# Recognizing a loop-rich surface on an HDIG domain protein

A helix presents its side chains at regular intervals, whereas a loop offers an irregular mixture of nonpolar surface, charges and exposed backbone. Fitting one to the other is the problem posed by this site on an HDIG domain-containing protein from the DPANN group. Its loops carry cysteines and aromatic rings, with charged residues close by, and an 84-residue minibinder meets them with its first and fourth helices.

All structures and binding outcomes described here are computer predictions, with no measurement behind them.

Target sequence: MISEKEAVELLRKHADSEESFQRVLAHARAVQRIAVRIARRVKGVDMGVIKIGSLLHDIGRFRCCPGKYSFKHGLIGAEMLRGEGLDKFADIAERHLGAGITKMDVKEQCMGLPERDFVPVTKEEKIITHADNLVKGDKEIGIKEAVERYRKEIGDETAGRVRKLWKDVERMMSQTI

Starting binder: PTKKERLKKGMSALFDIYTIYMTNKGKSEAELLALMAKHIQTASEVFQVSAEEVARLNMKALKSGDPENFKKLVEQFDAHYNNL

A model of the two together, with the target as the first chain:
């Protein structure tokens, strides 16, 4: 598994500018901090995957036009990471948007993505995706604000799935065995 | 599909054009336009602008090197669509 130093250098390698690198890194560090905090309370997670996956999840933003219609930074990031031989982290990046994007979402909303599921599956994927929902820019926000943000910006169905992911993660933090 | 859903398809095509450009820096304009052809056609259909004009506007904005110019172009397509 690559080191944190190597992951940060990978972000720098793909960044368009120092400003873009610093912005993406700051967001990634905020996500990492929350994801690590959650993962310490969850049995059976790989902390290395949590730390590195958080750092790399948004690498696709270096190739995506900023704006309200850009749904593809996860898929683009996944392609970039597979090109580096980092398939596990590509899966995390591909599946991190909100609570995931279903095959039906792609089809019904004409999103311009392959018609398949892009939803978090593993504990690590769910923890990182949930942590990402709790970050605005580089600042942690509360779950109520996060759910309301998704409701206003996208819609009730997405907000409901974000809330469900939160409950799934809360359940993972409970005693499990 | 609804009018809003068609807009999303057109906007997705514009964002695909951007990503193709950023991924394939160093290729000729002819090669870039060939890679973009499907998305140029989609944007042409949605926004009711000729494929030739879509290509010209997008390449001008992309060659500027400033992402703000591409964002402004996207906003122009959005406003144009609202008048259709």
């Amino acid at each position: 598994m690559i080191s944190e130093k190597e992951a940060v250098e990978l972000l720098r390698k793909h960044a368009d500018s120092e400003e873009s690198f610093q912005r993406v890194l700051a967001h990634a560090r905020a996500v990492q901090r929350i994801a690590v905090r959650i993962a310490r309370r969850v049995k059976g997670v790989d902390m290395g995957v949590i730390k590195i996956g958080s750092l790399l999840h948004d690498i696709g933003r270096f190739r995506c036009c900023p704006g309200k219609y850009s749904f593809k930074h996860g898929l683009i990031g996944a392609e970039m990471l597979r090109g580096e031989g980092l398939d596990k982290f590509a899966d995390i990046a591909e599946r991190h948007l909100g609570a995931g994007i279903t095959k039906m979402d792609v089809k019904e909303q004409c999103m311009g993505l392959p018609e398949r599921d892009f939803v978090p599956v593993t504990k690590e994927e769910k923890i990182i995706t949930h942590a990402d929902n709790l970050v605005k820019g580089d600042k942690e926000i509360g779950i109520k604000e996060a759910v309301e943000r998704y409701r206003k910006e996208i819609g009730d169905e997405t907000a409901g799935r974000v809330r469900k992911l939160w409950k799934d993660v809360e359940r993972m933090m409970s005693q499990t065995i | 599909p609804t009018k809003k859903e068609r807009l999303k398809k057109g906007m997705s095509a514009l964002f695909d054009i951007y990503t193709i450009y950023m991924t394939n820096k160093g290729k000729s304009e002819a090669e870039l336009l060939a890679l973009m052809a499907k998305h140029i056609q989609t944007a042409s259909e949605v926004f009711q602008v000729s494929a030739e004009e879509v290509a010209r506007l997008n390449m001008k904005a992309l060659k500027s090197g400033d992402p703000e110019n591409f964002k402004k172009l996207v906003e122009q397509f959005d406003a144009h669509y609202n008048n259709l």

On the binder's helix 1, M11, F15 and Y18 cover parts of the target between R63 and Y69, while D16 forms a salt bridge with target K72. From helix 4, binder F70 reaches target C65. The starting binder is the initial lead, and each mutant is built on the current lead and judged against it.

## The middle of helix 1

F15→S replaces a binder ring that rests against target C65 and Y69. The mutant is expected to be a stronger binder and becomes the current lead. Serine only grazes target C64, C65, S70 and K72, so added contact hardly explains the gain. A small side chain may instead relieve crowding against the loop.

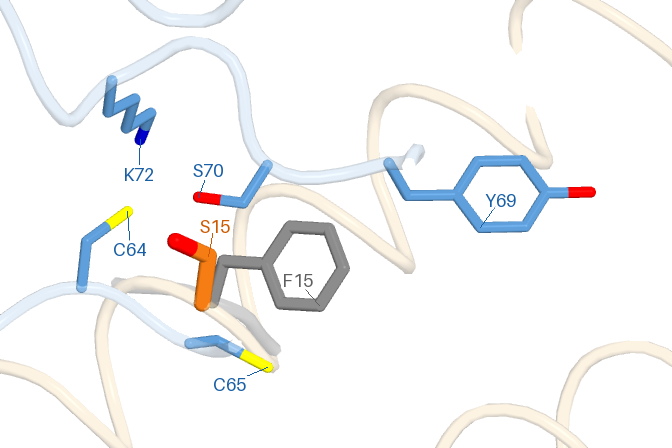
F15→S beside target C64, C65, Y69, S70 and K72, with the old side chain in gray, the new one in orange and target residues in blue. Each close-up shows one of several predicted models, with close polar atoms joined by dashes; only those that persist from model to model count as bonds in the text.

T23→R alters a binder threonine that just brushes target R63. This mutation is expected to reduce affinity, and threonine stays. The arginine does form a salt bridge with target E79, but that may not repay the cost of confining a long, positive side chain near target R63.

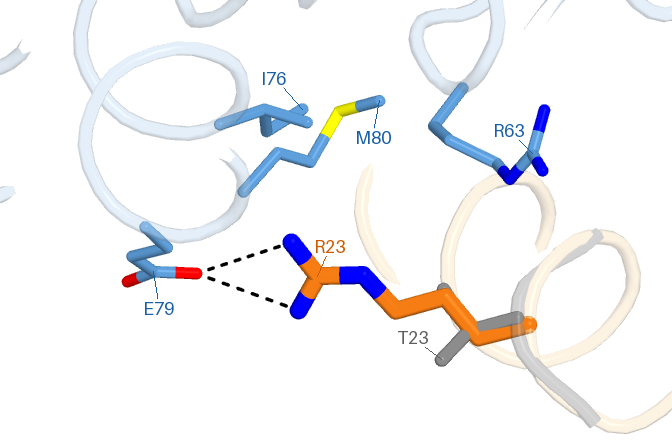
T23→R with target R63, I76, E79 and M80.

## The two ends of the interface

K8→M + D78→E changes both helices. In the current lead, K8 hydrogen-bonds to target Q109, and D78 lies against target Y69 and hydrogen-bonds to it. The pair is expected to enhance affinity greatly, and both mutations are carried forward.

Binder M8 settles among target Y69, F71 and C110, a largely nonpolar group suited to its flexible thioether. Binder E78 keeps the interactions with target Y69 and, one methylene longer, adds a salt bridge to target K68. Binder K71 also gains contact with target G67. Either mutation could supply the benefit, and their shares cannot be separated.

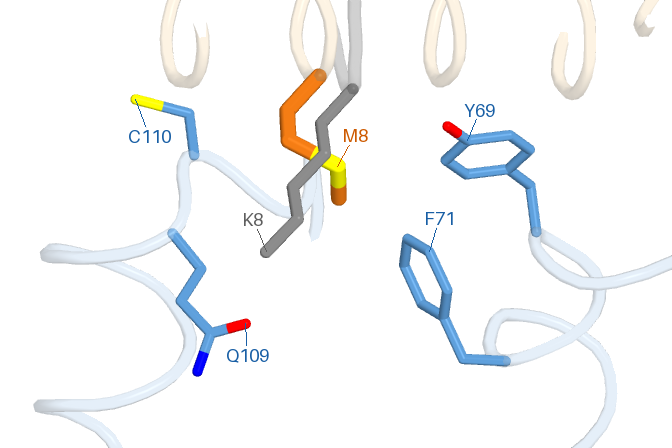
K8→M with target Y69, F71, Q109 and C110.

T23→W + E78→T replaces the binder threonine near target R63 and the glutamate that engages target K68 and Y69. A weaker binder is expected, so neither is kept. The tryptophan spreads over target R63, E79 and M80, and binder S12 gains a backbone hydrogen bond with target K72. However, T78 makes no lasting contact with the target, binder M8 loses target F71, and binder K71 loses target G67. These losses may outweigh the gains, although the tryptophan could itself be a burden.

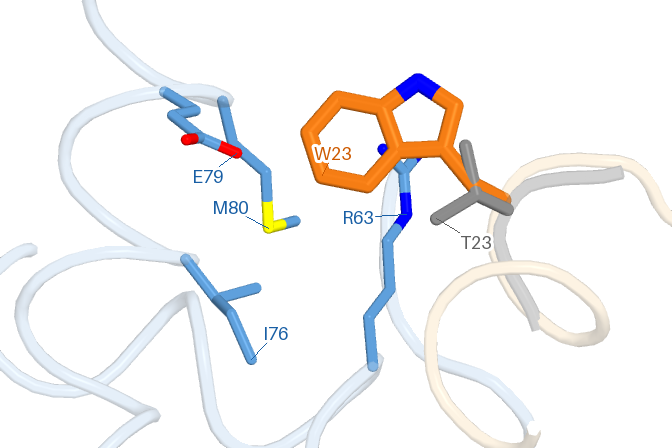
T23→W with target R63, I76, E79 and M80.

## Around the target's adjacent cysteines

Y18→E exchanges a binder tyrosine that lies along target R63, C64, C65 and P66. The mutant is expected to be a far weaker binder and is set aside. Its bound arrangement cannot be modelled reliably, so no new contacts can be assigned. A charged carboxylate is probably a poor substitute for a broad ring over cysteine and proline.

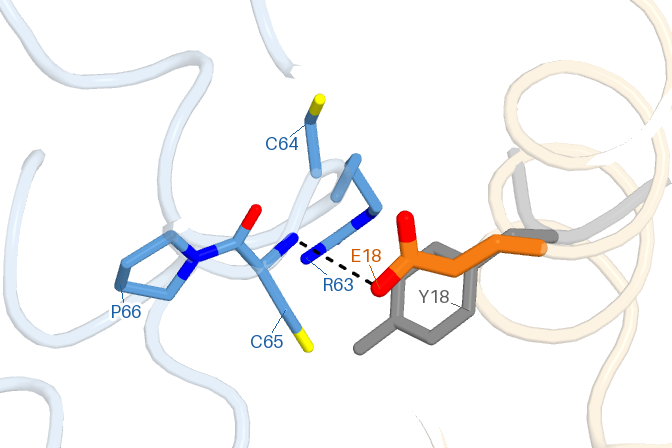
Y18→E with target R63, C64, C65 and P66.

K71→Q removes the charge from a binder lysine touching target P66 and G67. Predicted affinity is essentially unchanged, and the current lead keeps its lysine. Glutamine still meets target P66, which suggests that neither the charge nor the contact with G67 contributes much.

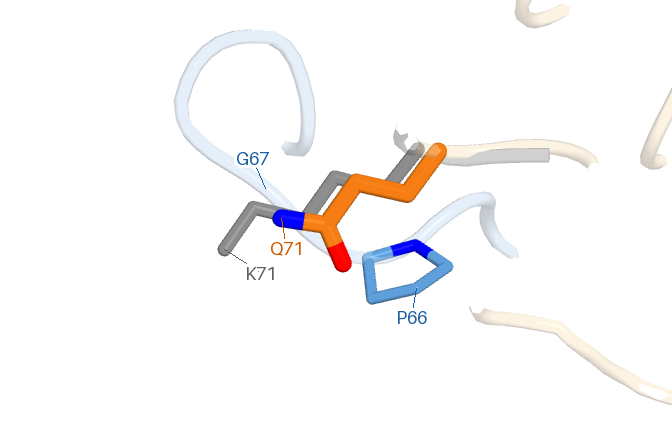
K71→Q with target P66 and G67.

F70→I replaces the neighbouring binder ring, which leans on target C65. The change is expected to reduce affinity and is dropped. Isoleucine meets target P66 instead, while binder P67 and K71 lose their respective contacts with target P66 and G67. The shorter, branched side chain seems to seat helix 4 less well on the loop.

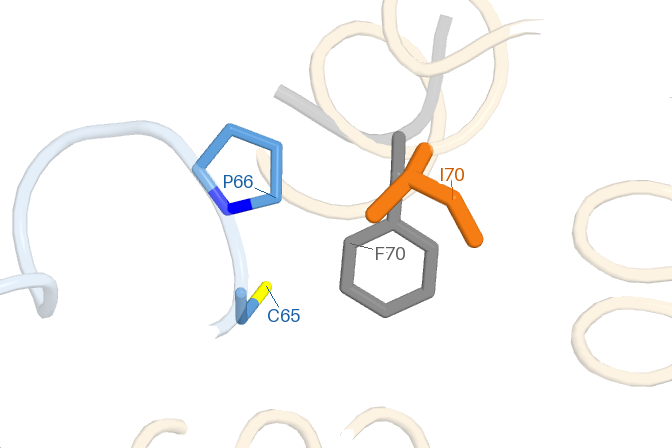
F70→I with target C65 and P66.

## The target's aromatic patch and its flanking lysines

M8→L + S12→W alters the binder methionine lodged among target Y69, F71 and C110, and the serine that hydrogen-bonds to target K72. This mutant is expected to be a weaker binder, and the current lead stands. Leucine keeps target Y69 and C110 but loses F71. Tryptophan contacts target F71, K72 and M111 and hydrogen-bonds to the backbone of C110. The larger footprint apparently fails to replace what methionine and serine provide, though either mutation could be responsible.

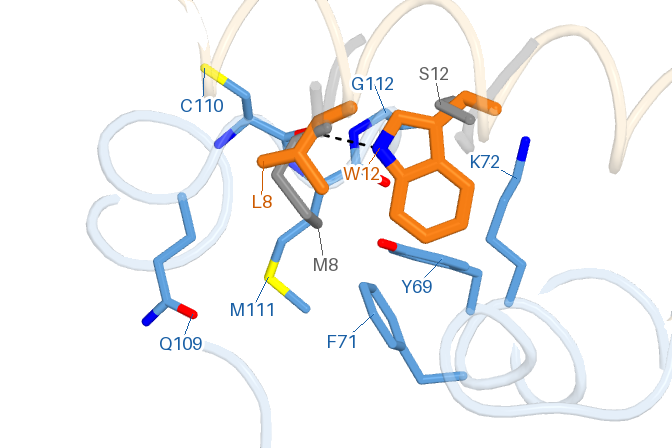
M8→L + S12→W with target Y69, F71, K72, C110 and M111.

E78→W changes only the binder glutamate that pairs with target K68 and hydrogen-bonds to target Y69. It is expected to reduce affinity, so glutamate remains. Tryptophan scarcely reaches Y69, and binder M8 and K71 again lose target F71 and G67, respectively. Since the same losses accompany threonine here, the glutamate's polar links probably help hold the surrounding interface in place.

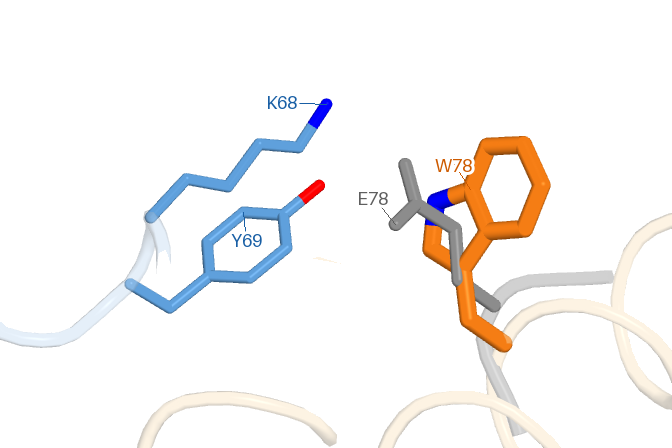
E78→W with target K68 and Y69.

S12→Y + V74→I replaces the binder serine bonded to target K72 and a valine in faint contact with target C65 and Y69. A much weaker binder is expected, and both mutations are discarded. Tyrosine lies against target F71, C110 and M111 without the bond to K72, while isoleucine makes fuller contact with target C65 and Y69. Bulk at binder position 12 is a plausible cause, but the pairing leaves this unproven.

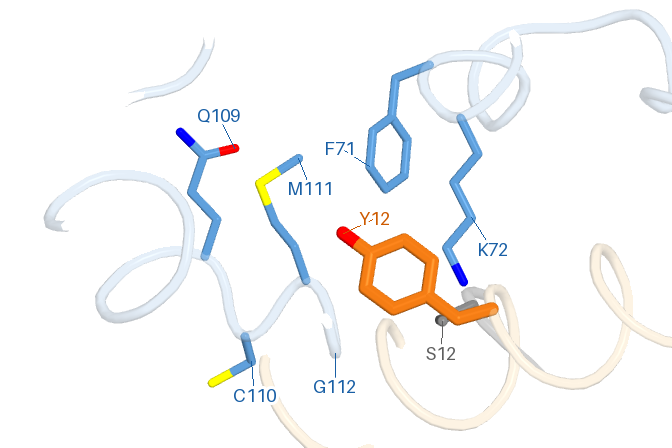
S12→Y with target F71, K72, C110 and M111.

## The cysteine-bearing loops

Y18→D + V74→F changes the binder ring spanning target R63 to P66, together with the valine near target C65 and Y69. The combination is expected to reduce affinity sharply and is not retained. Aspartate touches target C64 and hydrogen-bonds to the backbone of C65, phenylalanine meets target C65 and Y69, and binder K71 loses target G67. The parallel with Y18→E points to the missing tyrosine, without clearing the phenylalanine.

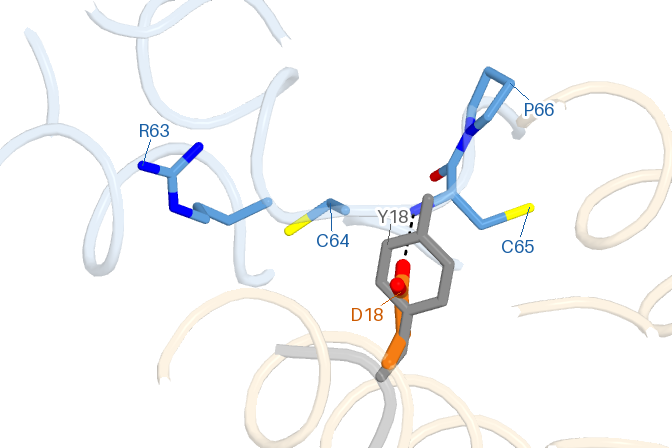
Y18→D with target R63, C64, C65 and P66.

E5→Q turns a binder carboxylate lying against target C110 into an amide. This mutation is expected to enhance affinity and joins the current lead. Glutamine preserves that contact and adds a hydrogen bond to the backbone of target E108. Unlike a carboxylate, an amide can donate a hydrogen bond, and losing the charge may also ease repulsion from this acidic target residue.

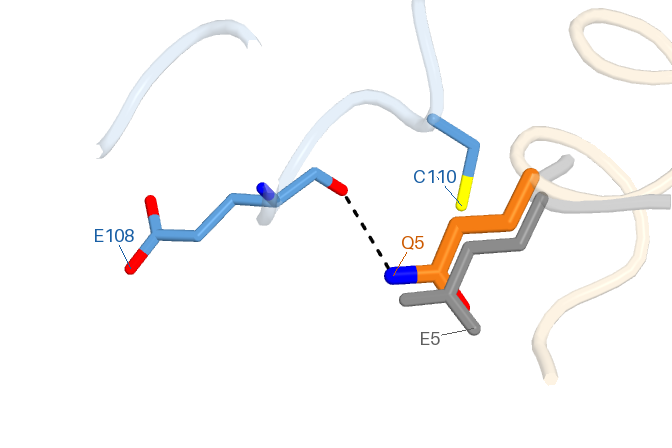
E5→Q with target E108 and C110.

V74→M lengthens a binder side chain that, in the current lead, rests on target Y69. A stronger binder is expected, and the methionine is adopted. It spans target C65 and Y69, although binder K71 loses target P66. Its flexible, unbranched chain probably fills the space with little strain. Isoleucine and phenylalanine reach the same residues, but their accompanying mutations prevent a fair comparison.

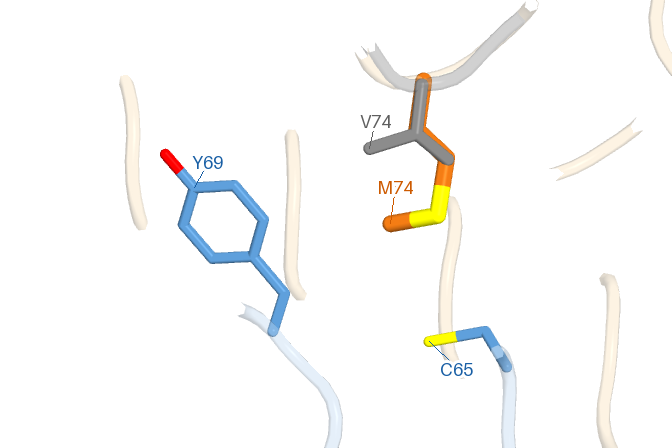
V74→M with target C65 and Y69.

## The face of helix 1 near target K72

S15→Y places a ring where the binder's serine only skims target C64, C65, Y69 and K72. The mutant is expected to be a far weaker binder, so serine stays. Tyrosine presses against all of these and target S70, and hydrogen-bonds to the S70 backbone. With phenylalanine also ranking below serine, the likely explanation is that a ring crowds this loop. The loss of contact between binder Y18 and target P66 fits that reading.

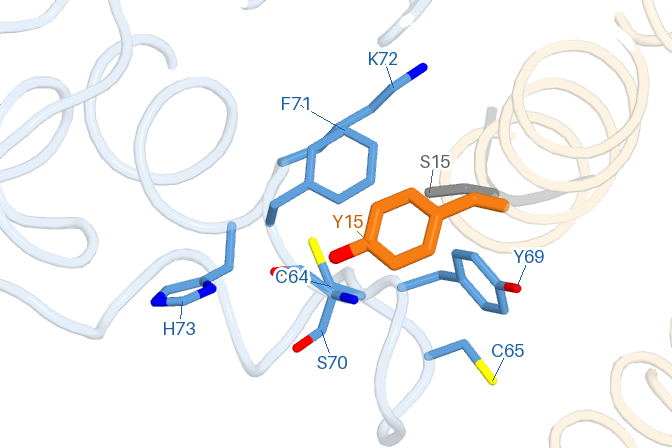
S15→Y with target C64, C65, Y69, S70 and K72.

M8→Y + S12→E replaces the binder methionine touching target Y69, F71 and C110, and a serine now hydrogen-bonded to both target K72 and the backbone of target M111. Together they are expected to reduce affinity greatly, and neither is kept. Tyrosine contacts target Y69 and Q109, leaving F71 and C110. Glutamate forms a salt bridge with target K72 and touches G112. Binder K9 loses target C110, while binder K71 regains target P66. The new ion pair probably cannot offset the lost nonpolar contacts and backbone bond, though neither mutation is tested alone.

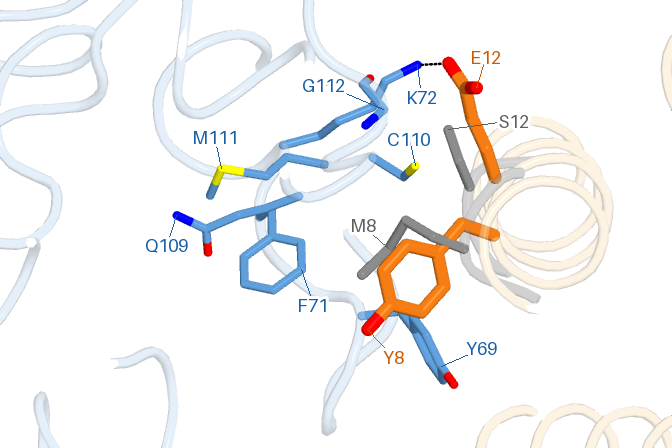
M8→Y + S12→E with target Y69, F71, K72, Q109, C110 and G112.

## The interface as a whole

The best design of the series carries E5→Q + K8→M + F15→S + V74→M + D78→E. It is expected to be a far stronger binder than the starting design, and its interface is modelled with confidence.

Final binder: PTKKQRLMKGMSALSDIYTIYMTNKGKSEAELLALMAKHIQTASEVFQVSAEEVARLNMKALKSGDPENFKKLMEQFEAHYNNL

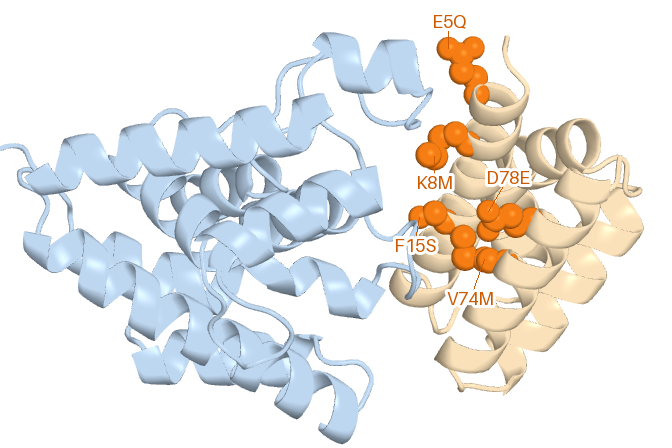
The final complex, with the target in pale blue, the binder in pale orange and side chains that differ from the start as orange spheres.

The predictions favor aromatic rings at binder positions 18 and 70 over the target's adjacent cysteines, and flexible nonpolar side chains around target Y69, supplied by binder M8, M11 and M74. Around this core they favor polar groups of suitable reach: an amide at binder position 5 for the target E108 backbone, serine at 12 for target K72 and the M111 backbone, and glutamate at 78 for target K68 and Y69. Among the untested positions, binder D16 pairs with target K72, and binder T19 and M22 engage target R63.

Binder position 15 is best left small, while position 71 tolerates glutamine. The predictions disfavor rings at 15, acids at 18, arginine at 23, isoleucine at 70 and loss of the carboxylate at 78. Paired mutations also caution, less firmly, against enlarging binder S12, replacing M8 or placing tryptophan at 23. On this surface, an extra contact or salt bridge is a poor guide to predicted affinity unless the side chain also fits among its neighbours.